Q: The target is an NlpC/P60 family protein from Vibrio fluvialis: MAFFYIYNQWQGVPYQLGGNTKRGVDCSAFVQIAYREAWQQPLPRTTSSQSQVGNAIKYKQAKYGDLVFFKTSRTTQHVGVYLGNKLFMHASTSKGVIISRLDNPYWASKFWQFRRIEDPPVVN

The starting minibinder is: MSYYEEQLSKMTPEQQRYLKALFRSADDTLGDGADDDTKQRAHRAAVRELAEKFKDEPPFGRLWLQ

The two are predicted to dock like this:
Amino acid sequence: MAFFYIYNQWQGVPYQLGGNTKRGVDCSAFVQIAYREAWQQPLPRTTSSQSQVGNAIKYKQAKYGDLVFFKTSRTTQHVGVYLGNKLFMHASTSKGVIISRLDNPYWASKFWQFRRIEDPPVVN
Amino acid sequence: MSYYEEQLSKMTPEQQRYLKALFRSADDTLGDGADDDTKQRAHRAAVRELAEKFKDEPPFGRLWLQ
Repeated sequence: MAFFYIYNQWQGVPYQLGGNTKRGVDCSAFVQIAYREAWQQPLPRTTSSQSQVGNAIKYKQAKYGDLVFFKTSRTTQHVGVYLGNKLFMHASTSKGVIISRLDNPYWASKFWQFRRIEDPPVVN
Repeated sequence: MSYYEEQLSKMTPEQQRYLKALFRSADDTLGDGADDDTKQRAHRAAVRELAEKFKDEPPFGRLWLQ
């Protein structure tokens, strides 16, 4: 199931710290829900834990479905799902679930890393 | 190299210092409590201010405006 279909179901859901429902969702919960529904892939609940899973990916090698992380302050982190073409989906504090751009000056200046969850074992 | 790092690499040291100061000032003024849209508008305004200040000094005109 593509992340685009998850976005269509969740777009506009308002931001709520600690939320994990259609009445309000935070950034790591939205990513957790998206990965579970699109790829049947569990993720940890918090942004901090999510930032440590999988493998770090070089900026230019990022692909559709990679996790993207930001340091929005000294103590605050943010996460979304990369959609390619400099787009990522996330639960924004201002607009809820939206698609934003990595080349926006704010998001660009706060960019931290991409991470990729290792693929399932290949069946031979 | 991130998009931000790539944009900085096209600036002189003075331009980099000025932009970073504008971004820091926006962050300090708004604090952690401001929402994402407000922060985004402030950072875009900072880029516009940089562009105006250095409009006659290449190569800045190619940054975030192209």

A: Every structure and binding effect described here is predicted by computation rather than measured.

Q: What does Y3F do to the binder?

A: Y3, in helix 1, rests against target Y59 and D103. Predicted binding is about the same. F3 keeps only the D103 contact, and the hydroxyl seems dispensable here. The starting design remains the template, the best design so far, which is replaced only when a variant improves on it.

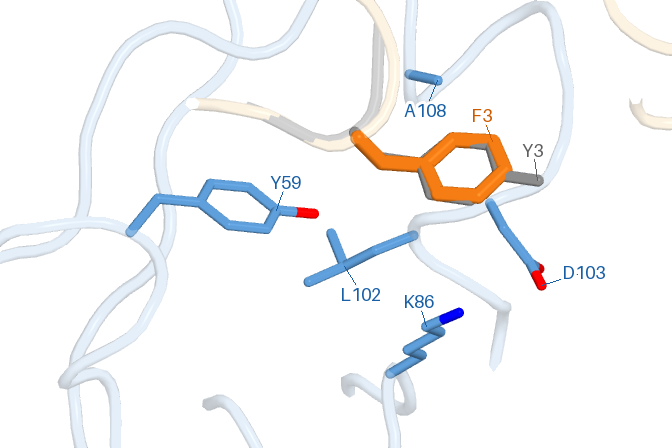
Y3F beside target Y59 and D103, with the old side chain gray, the new one orange and target residues blue. The close-ups each come from a single predicted structure, whose polar contacts are dashed; a bond that most other predictions lack is treated as absent in the text.

Q: What about M1Y/D37L/Q40S?

A: M1 grazes target Y59 and K60. In helix 3, D37 hydrogen-bonds to target S94 and forms a salt bridge with K95, while Q40 hydrogen-bonds to target N104 and lies against Y106 and W107. The variant is far less likely to bind, by the model. It has no reliable placement, perhaps because leucine lacks the charge and serine the reach of the originals.

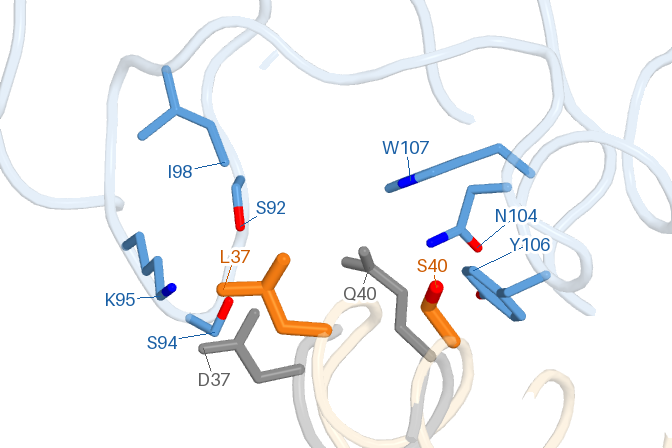
Q40S and D37L overlaid on the template's pose, near target S94, K95, N104 and W107.

Q: And Y4A?

A: Y4, in helix 1, covers target A108 and S109. Alanine is expected to reduce affinity greatly. No dependable complex emerges, which suggests that these small helical residues need a broad side chain over them.

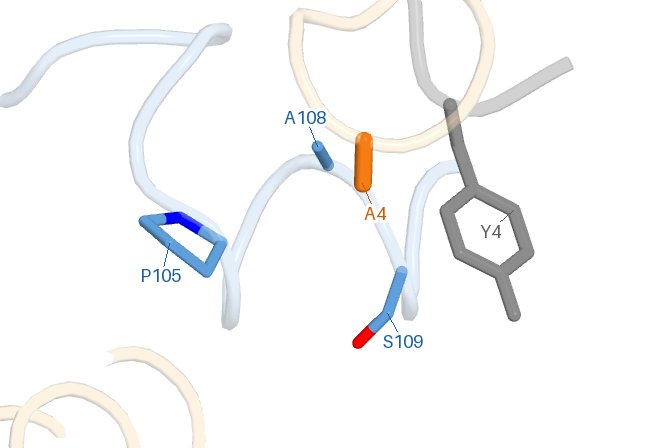
Y4A overlaid on the template's pose, beside target A108 and S109.

Q: How does F23R/H43F fare?

A: F23, in helix 2, touches target S109, and H43, in helix 3, meets target P105 and Y106. This is a much poorer predicted binder, with no settled pose. Arginine near target K110 could be unfavorable, but the two substitutions' effects cannot be separated.

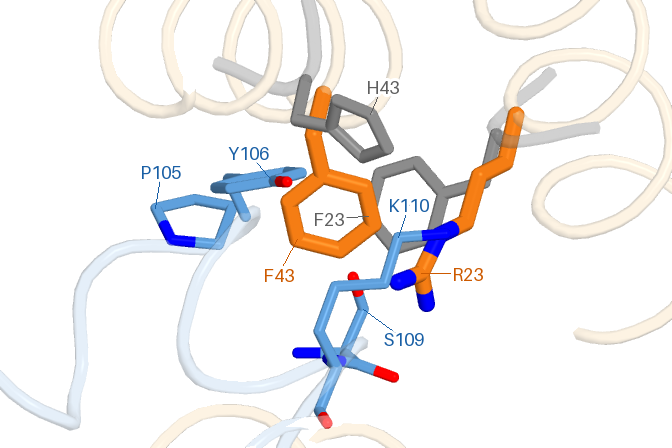
H43F and F23R overlaid on the template's pose, with target P105, Y106, S109 and K110.

Q: What happens with Q40E?

A: Q40 sits against target N104, Y106 and W107, hydrogen-bonding to N104. The modelled interaction gets stronger. E40 keeps those contacts and adds a hydrogen bond to target W107. Glutamate has the same reach but two accepting oxygens, which probably lets it serve both donors. Q40E joins the template.

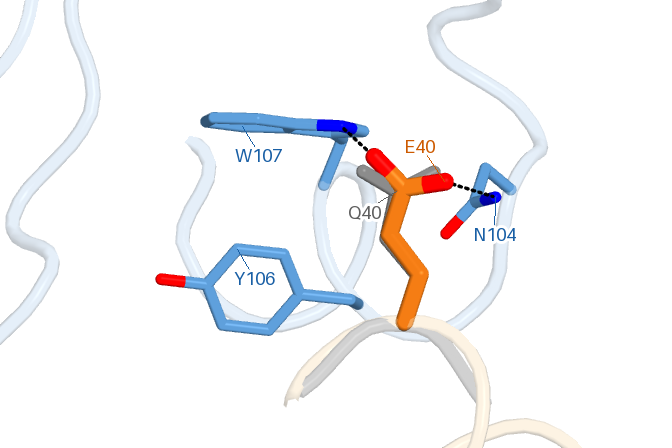
Q40E among target N104, Y106 and W107.

Q: And Y3T/E6R?

A: In this template Y3 touches target D103, and E6, also in helix 1, only brushes target K60. The variant is predicted to bind more weakly. T3 hydrogen-bonds to target Y59 and contacts D103 and A108, but R6 lands near the similarly charged target K86. Repulsion, loss of the ring or both may be responsible.

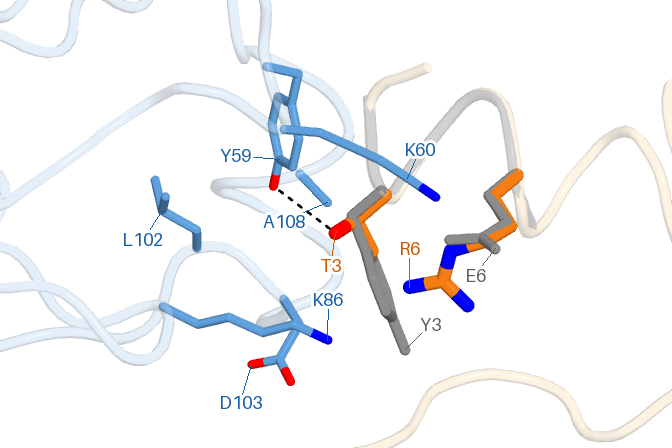
Y3T and E6R near target Y59, K60, K86 and D103.

Q: What comes of S2T/D37S/H43Q?

A: S2, in the opening loop, lies against target Y59 and F111. D37 engages target S94 and K95, and H43 meets target P105 and Y106. By the model, binding becomes much less likely. With no trustworthy pose, losing the salt bridge or the histidine ring is only a possible cause.

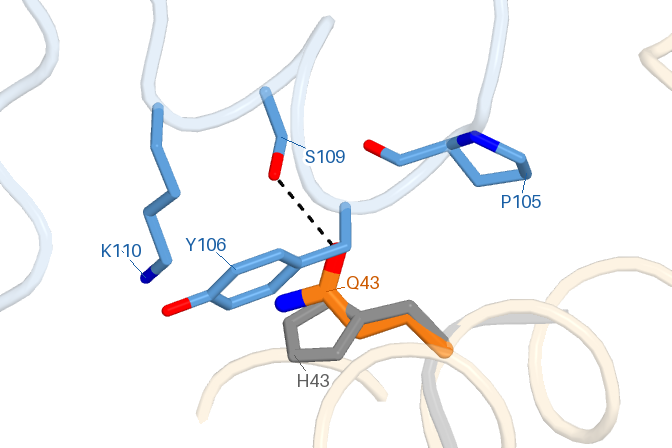
H43Q beside target P105 and Y106.

Q: How about Y4V/K39L?

A: Y4 covers target A108 and S109, and K39, in helix 3, runs alongside target Y106. Expected affinity falls sharply, and the binder cannot be placed with confidence. That echoes Y4A, suggesting valine is also too small, though K39L may contribute.

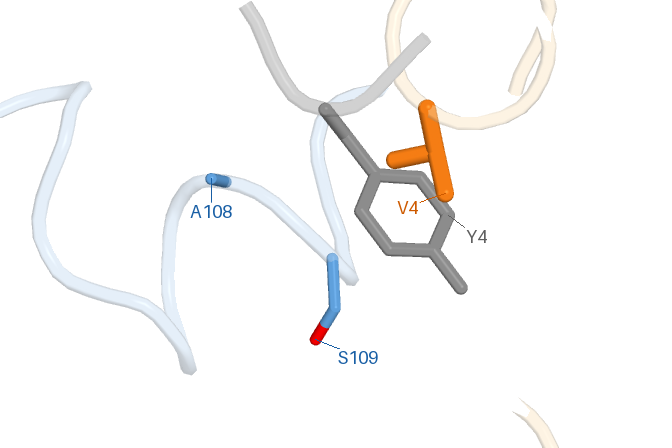
Y4V overlaid on the template's pose, near target A108 and S109.

Q: What does M1E do?

A: M1 has only glancing contact with target Y59 and K60. The modelled interaction is essentially unchanged. E1 is just as peripheral and forms no salt bridge with target K60, perhaps because the chain end is mobile.

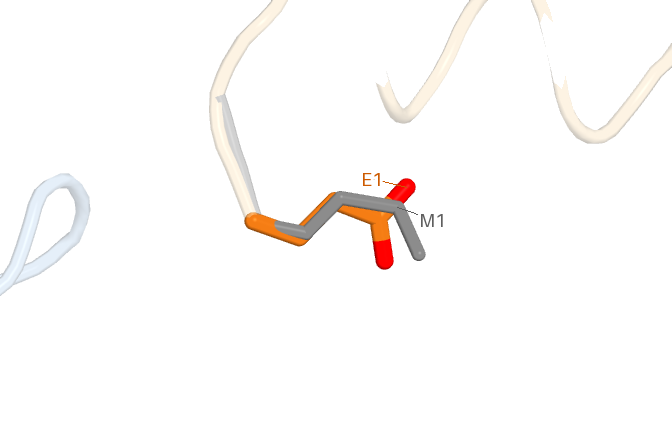
M1E, with no target residue close enough to be drawn.

Q: And Y4F/P58F?

A: Y4 rests on target A108 and S109, while binder P58, in a loop, has no lasting target contact. Predicted affinity holds level. F4 keeps both contacts and F58 finds no steady partner, so the ring at position 4 seems to matter more than its hydroxyl.

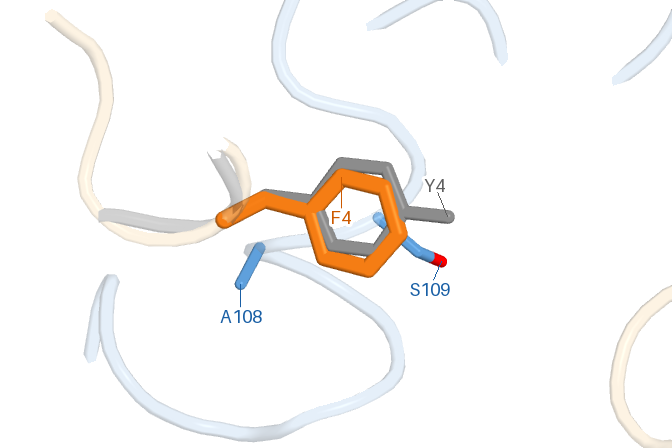
Y4F beside target A108 and S109.

Q: What about Y3F/H43Y/R44W?

A: Y3 touches target D103, H43 meets target P105 and Y106, and R44, in helix 3, skims target N104 and P105. The result is a better predicted binder and becomes the template. F3 contacts target Y59 and D103, Y43 keeps the histidine's contacts and adds a hydrogen bond to target K110, and W44 settles on target P105. Tyrosine's reach and tryptophan's broad face against proline plausibly help, but no substitution can be credited alone.

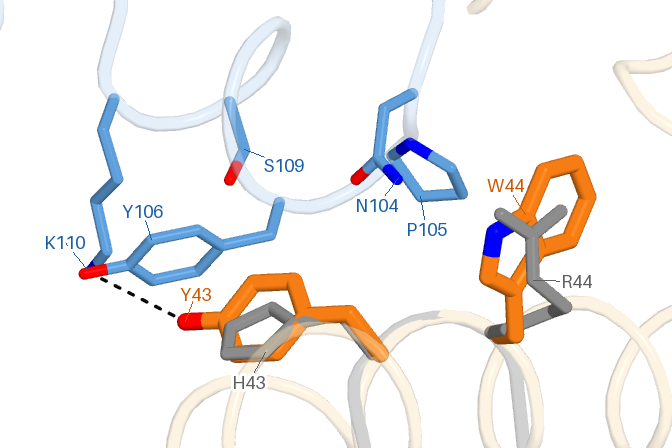
H43Y and R44W near target P105, Y106 and K110.

Q: How does Y4F do alone on this template?

A: Y4 still covers target A108 and S109. The variant is predicted to bind about as tightly. F4 makes the same contacts, again suggesting that either ring serves. The template keeps Y4.

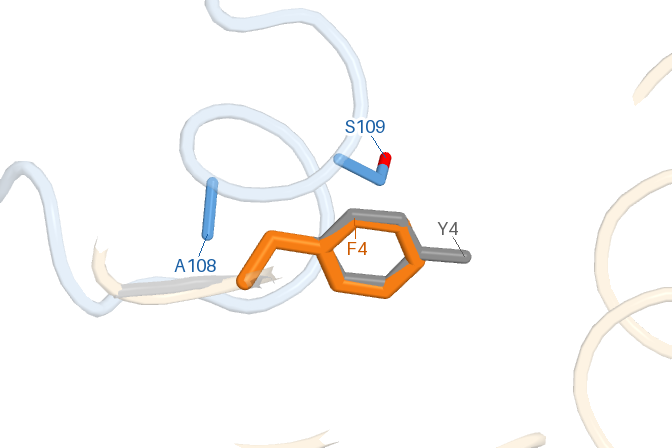
Y4F with target A108 and S109.

Q: What happens with D36T/K39E/W64R?

A: D36, in helix 3, hydrogen-bonds to target S92 and T93, including the T93 backbone, and touches W107. K39 lies along target Y106. W64, in the tail, hydrogen-bonds to the target D103 backbone and touches P105. The modelled interaction gets far weaker. T36 keeps a bond to target T93 but loses the S92 and backbone bonds, E39 gains one to target Y106, and R64 disengages. Binder D37 and E40 also lose some packing. Disruption of the network around D36 is a plausible cause, though it is not isolated.

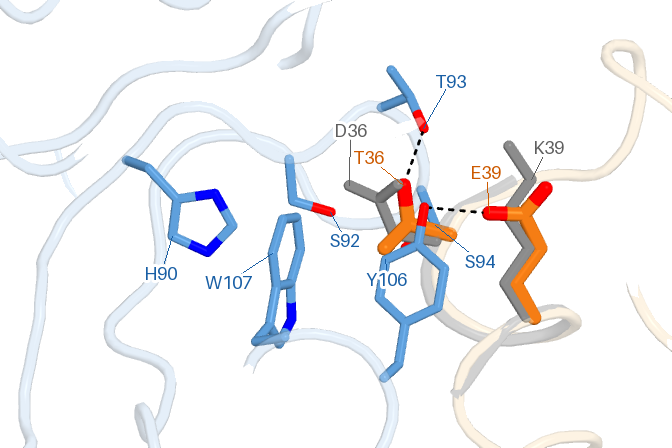
D36T and K39E near target S92, T93, Y106 and W107.

Q: And W64D/L65F?

A: W64 contacts target D103 and P105, while L65 has no steady partner. The pair is expected to enhance affinity and is carried forward. D64 hardly reaches target D103, but F65 takes over on target P105. Binder Q66 now touches target R101 and pairs backbone to backbone with D103. F3 also gains target A108, although E40 loses its bond to target N104. The tail appears to settle into a more favorable arrangement.

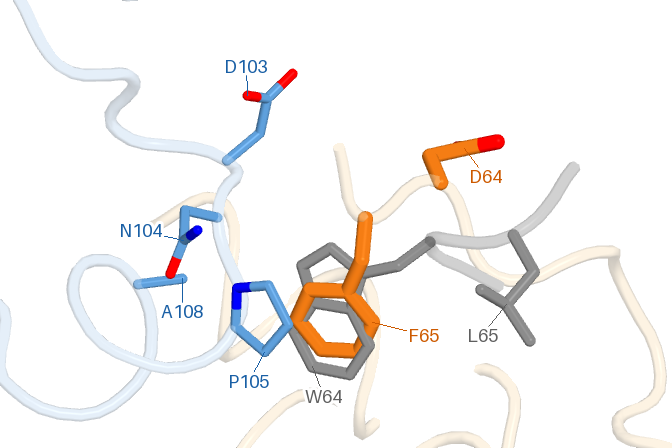
W64D and L65F beside target D103 and P105.

Q: What does K39R do?

A: K39 lies along target Y106. Expected affinity stays much the same. R39 makes the same contact, probably because either long side chain can lean on the ring.

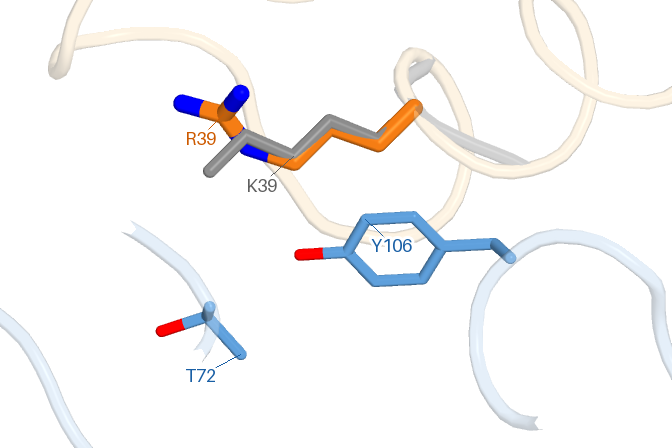
K39R near target T72 and Y106.

Q: How about Y4F/E6M/F65D?

A: Y4 covers target A108 and S109, E6 now forms a salt bridge with target K60, and F65 rests on target P105. This variant is a poorer predicted binder. F4 holds its contacts, but M6 and D65 lose theirs, Q66 lets go, and F3 leaves target A108. E40 regains its bond to target N104 and binder F60 reaches target P105, without making up the difference. Since Y4F was neutral earlier, the other two substitutions are the likelier causes.

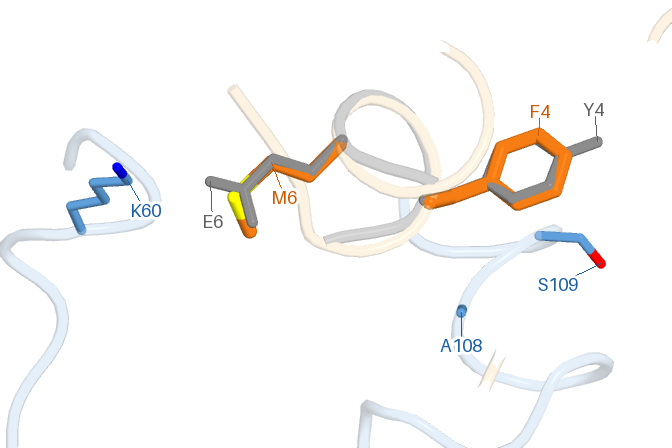
Y4F and E6M with target K60, A108 and S109.

Q: What comes of F3L/E40A/Y43F?

A: F3 touches target Y59, D103 and A108. E40 hydrogen-bonds to target W107, and Y43 to target K110. Predicted binding is much weaker. L3 misses target A108, A40 scarcely reaches the target, and F43 stays on target P105 and Y106 but loses K110. Binder D35 and D36 also loosen their hold on target S94 and T93. Removing both hydrogen-bonding groups may unsettle helix 3.

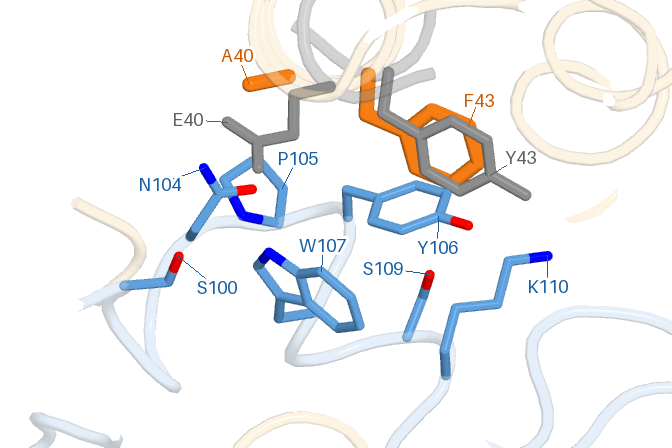
Y43F and E40A near target N104, Y106, W107 and K110.

Q: And F3Y?

A: F3 sits among target Y59, D103 and A108. Restoring tyrosine is expected to reduce affinity. Y3 trades target A108 for K86, while E40 regains its bond to target N104. The reverse swap was neutral in the starting design, so the preference seems to depend on context, possibly the A108 contact that arrived with the new tail.

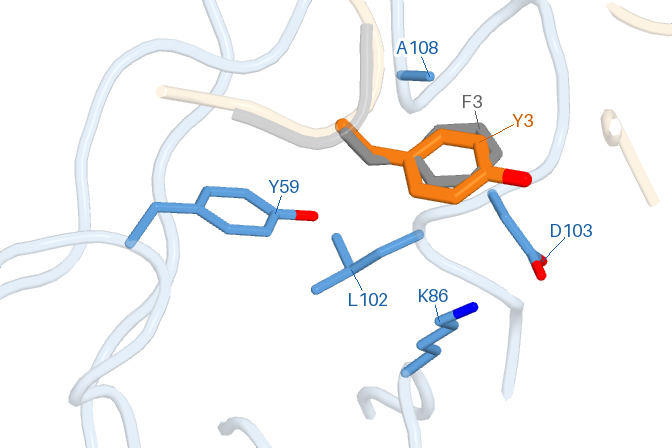
F3Y among target Y59, K86, D103 and A108.

Q: What about F3M/F23L/D37N?

A: F3 contacts target Y59, D103 and A108, F23 touches target S109, and D37 engages target S94 and K95. The modelled interaction weakens greatly. M3 loses target A108, which F65 picks up, and L23 has no stable contact. N37 keeps its backbone bond to target S94 but loses the side-chain bond and the salt bridge. The missing charge and missing rings could all contribute.

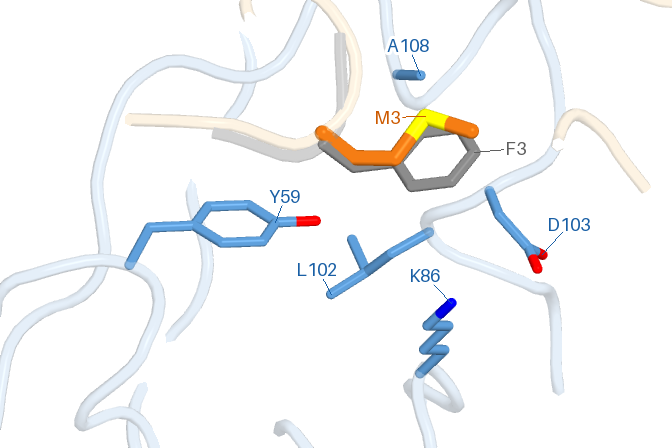
F3M near target Y59, D103 and A108.

Q: Which design is best overall?

A: The template carrying Y3F/Q40E/H43Y/R44W/W64D/L65F is a far better predicted binder than the start, with a confidently modelled interface. Its sequence is: MSFYEEQLSKMTPEQQRYLKALFRSADDTLGDGADDDTKERAYWAAVRELAEKFKDEPPFGRLDFQ

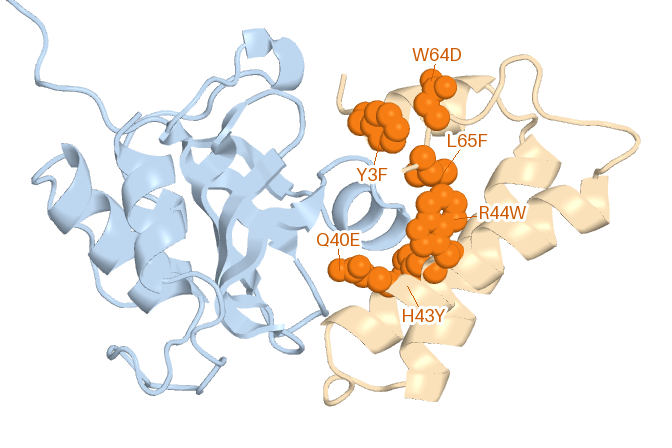
The whole final complex, with the target pale blue, the binder pale orange and side chains that differ from the start as orange spheres.

Q: What does this target want from a binder?

A: The predictions favor aromatic side chains around the target helix from P105 to K110. Binder Y43, W44 and F65 gather on target P105 with V47, and the Y43 hydroxyl reaches target K110. Position 4 takes tyrosine or phenylalanine over target A108 and S109, F23 adds cover on S109, and position 3 prefers phenylalanine in the final setting.

They also favor well-placed carboxylates: D36 at target S92 and T93, D37 at target S94 and K95, and E40, supported by a single substitution, at target W107. Binder E6 and D27 pair with target K60 and K110, and the Q66 backbone ties the tail to target D103. Position 1 tolerates glutamate, and position 39 arginine.

The clearest thing to avoid is a small side chain at position 4. Variants with several substitutions also argue, less directly, against removing those carboxylates, stripping the rings from positions 23, 43 or 65, or placing a positive charge near target K86.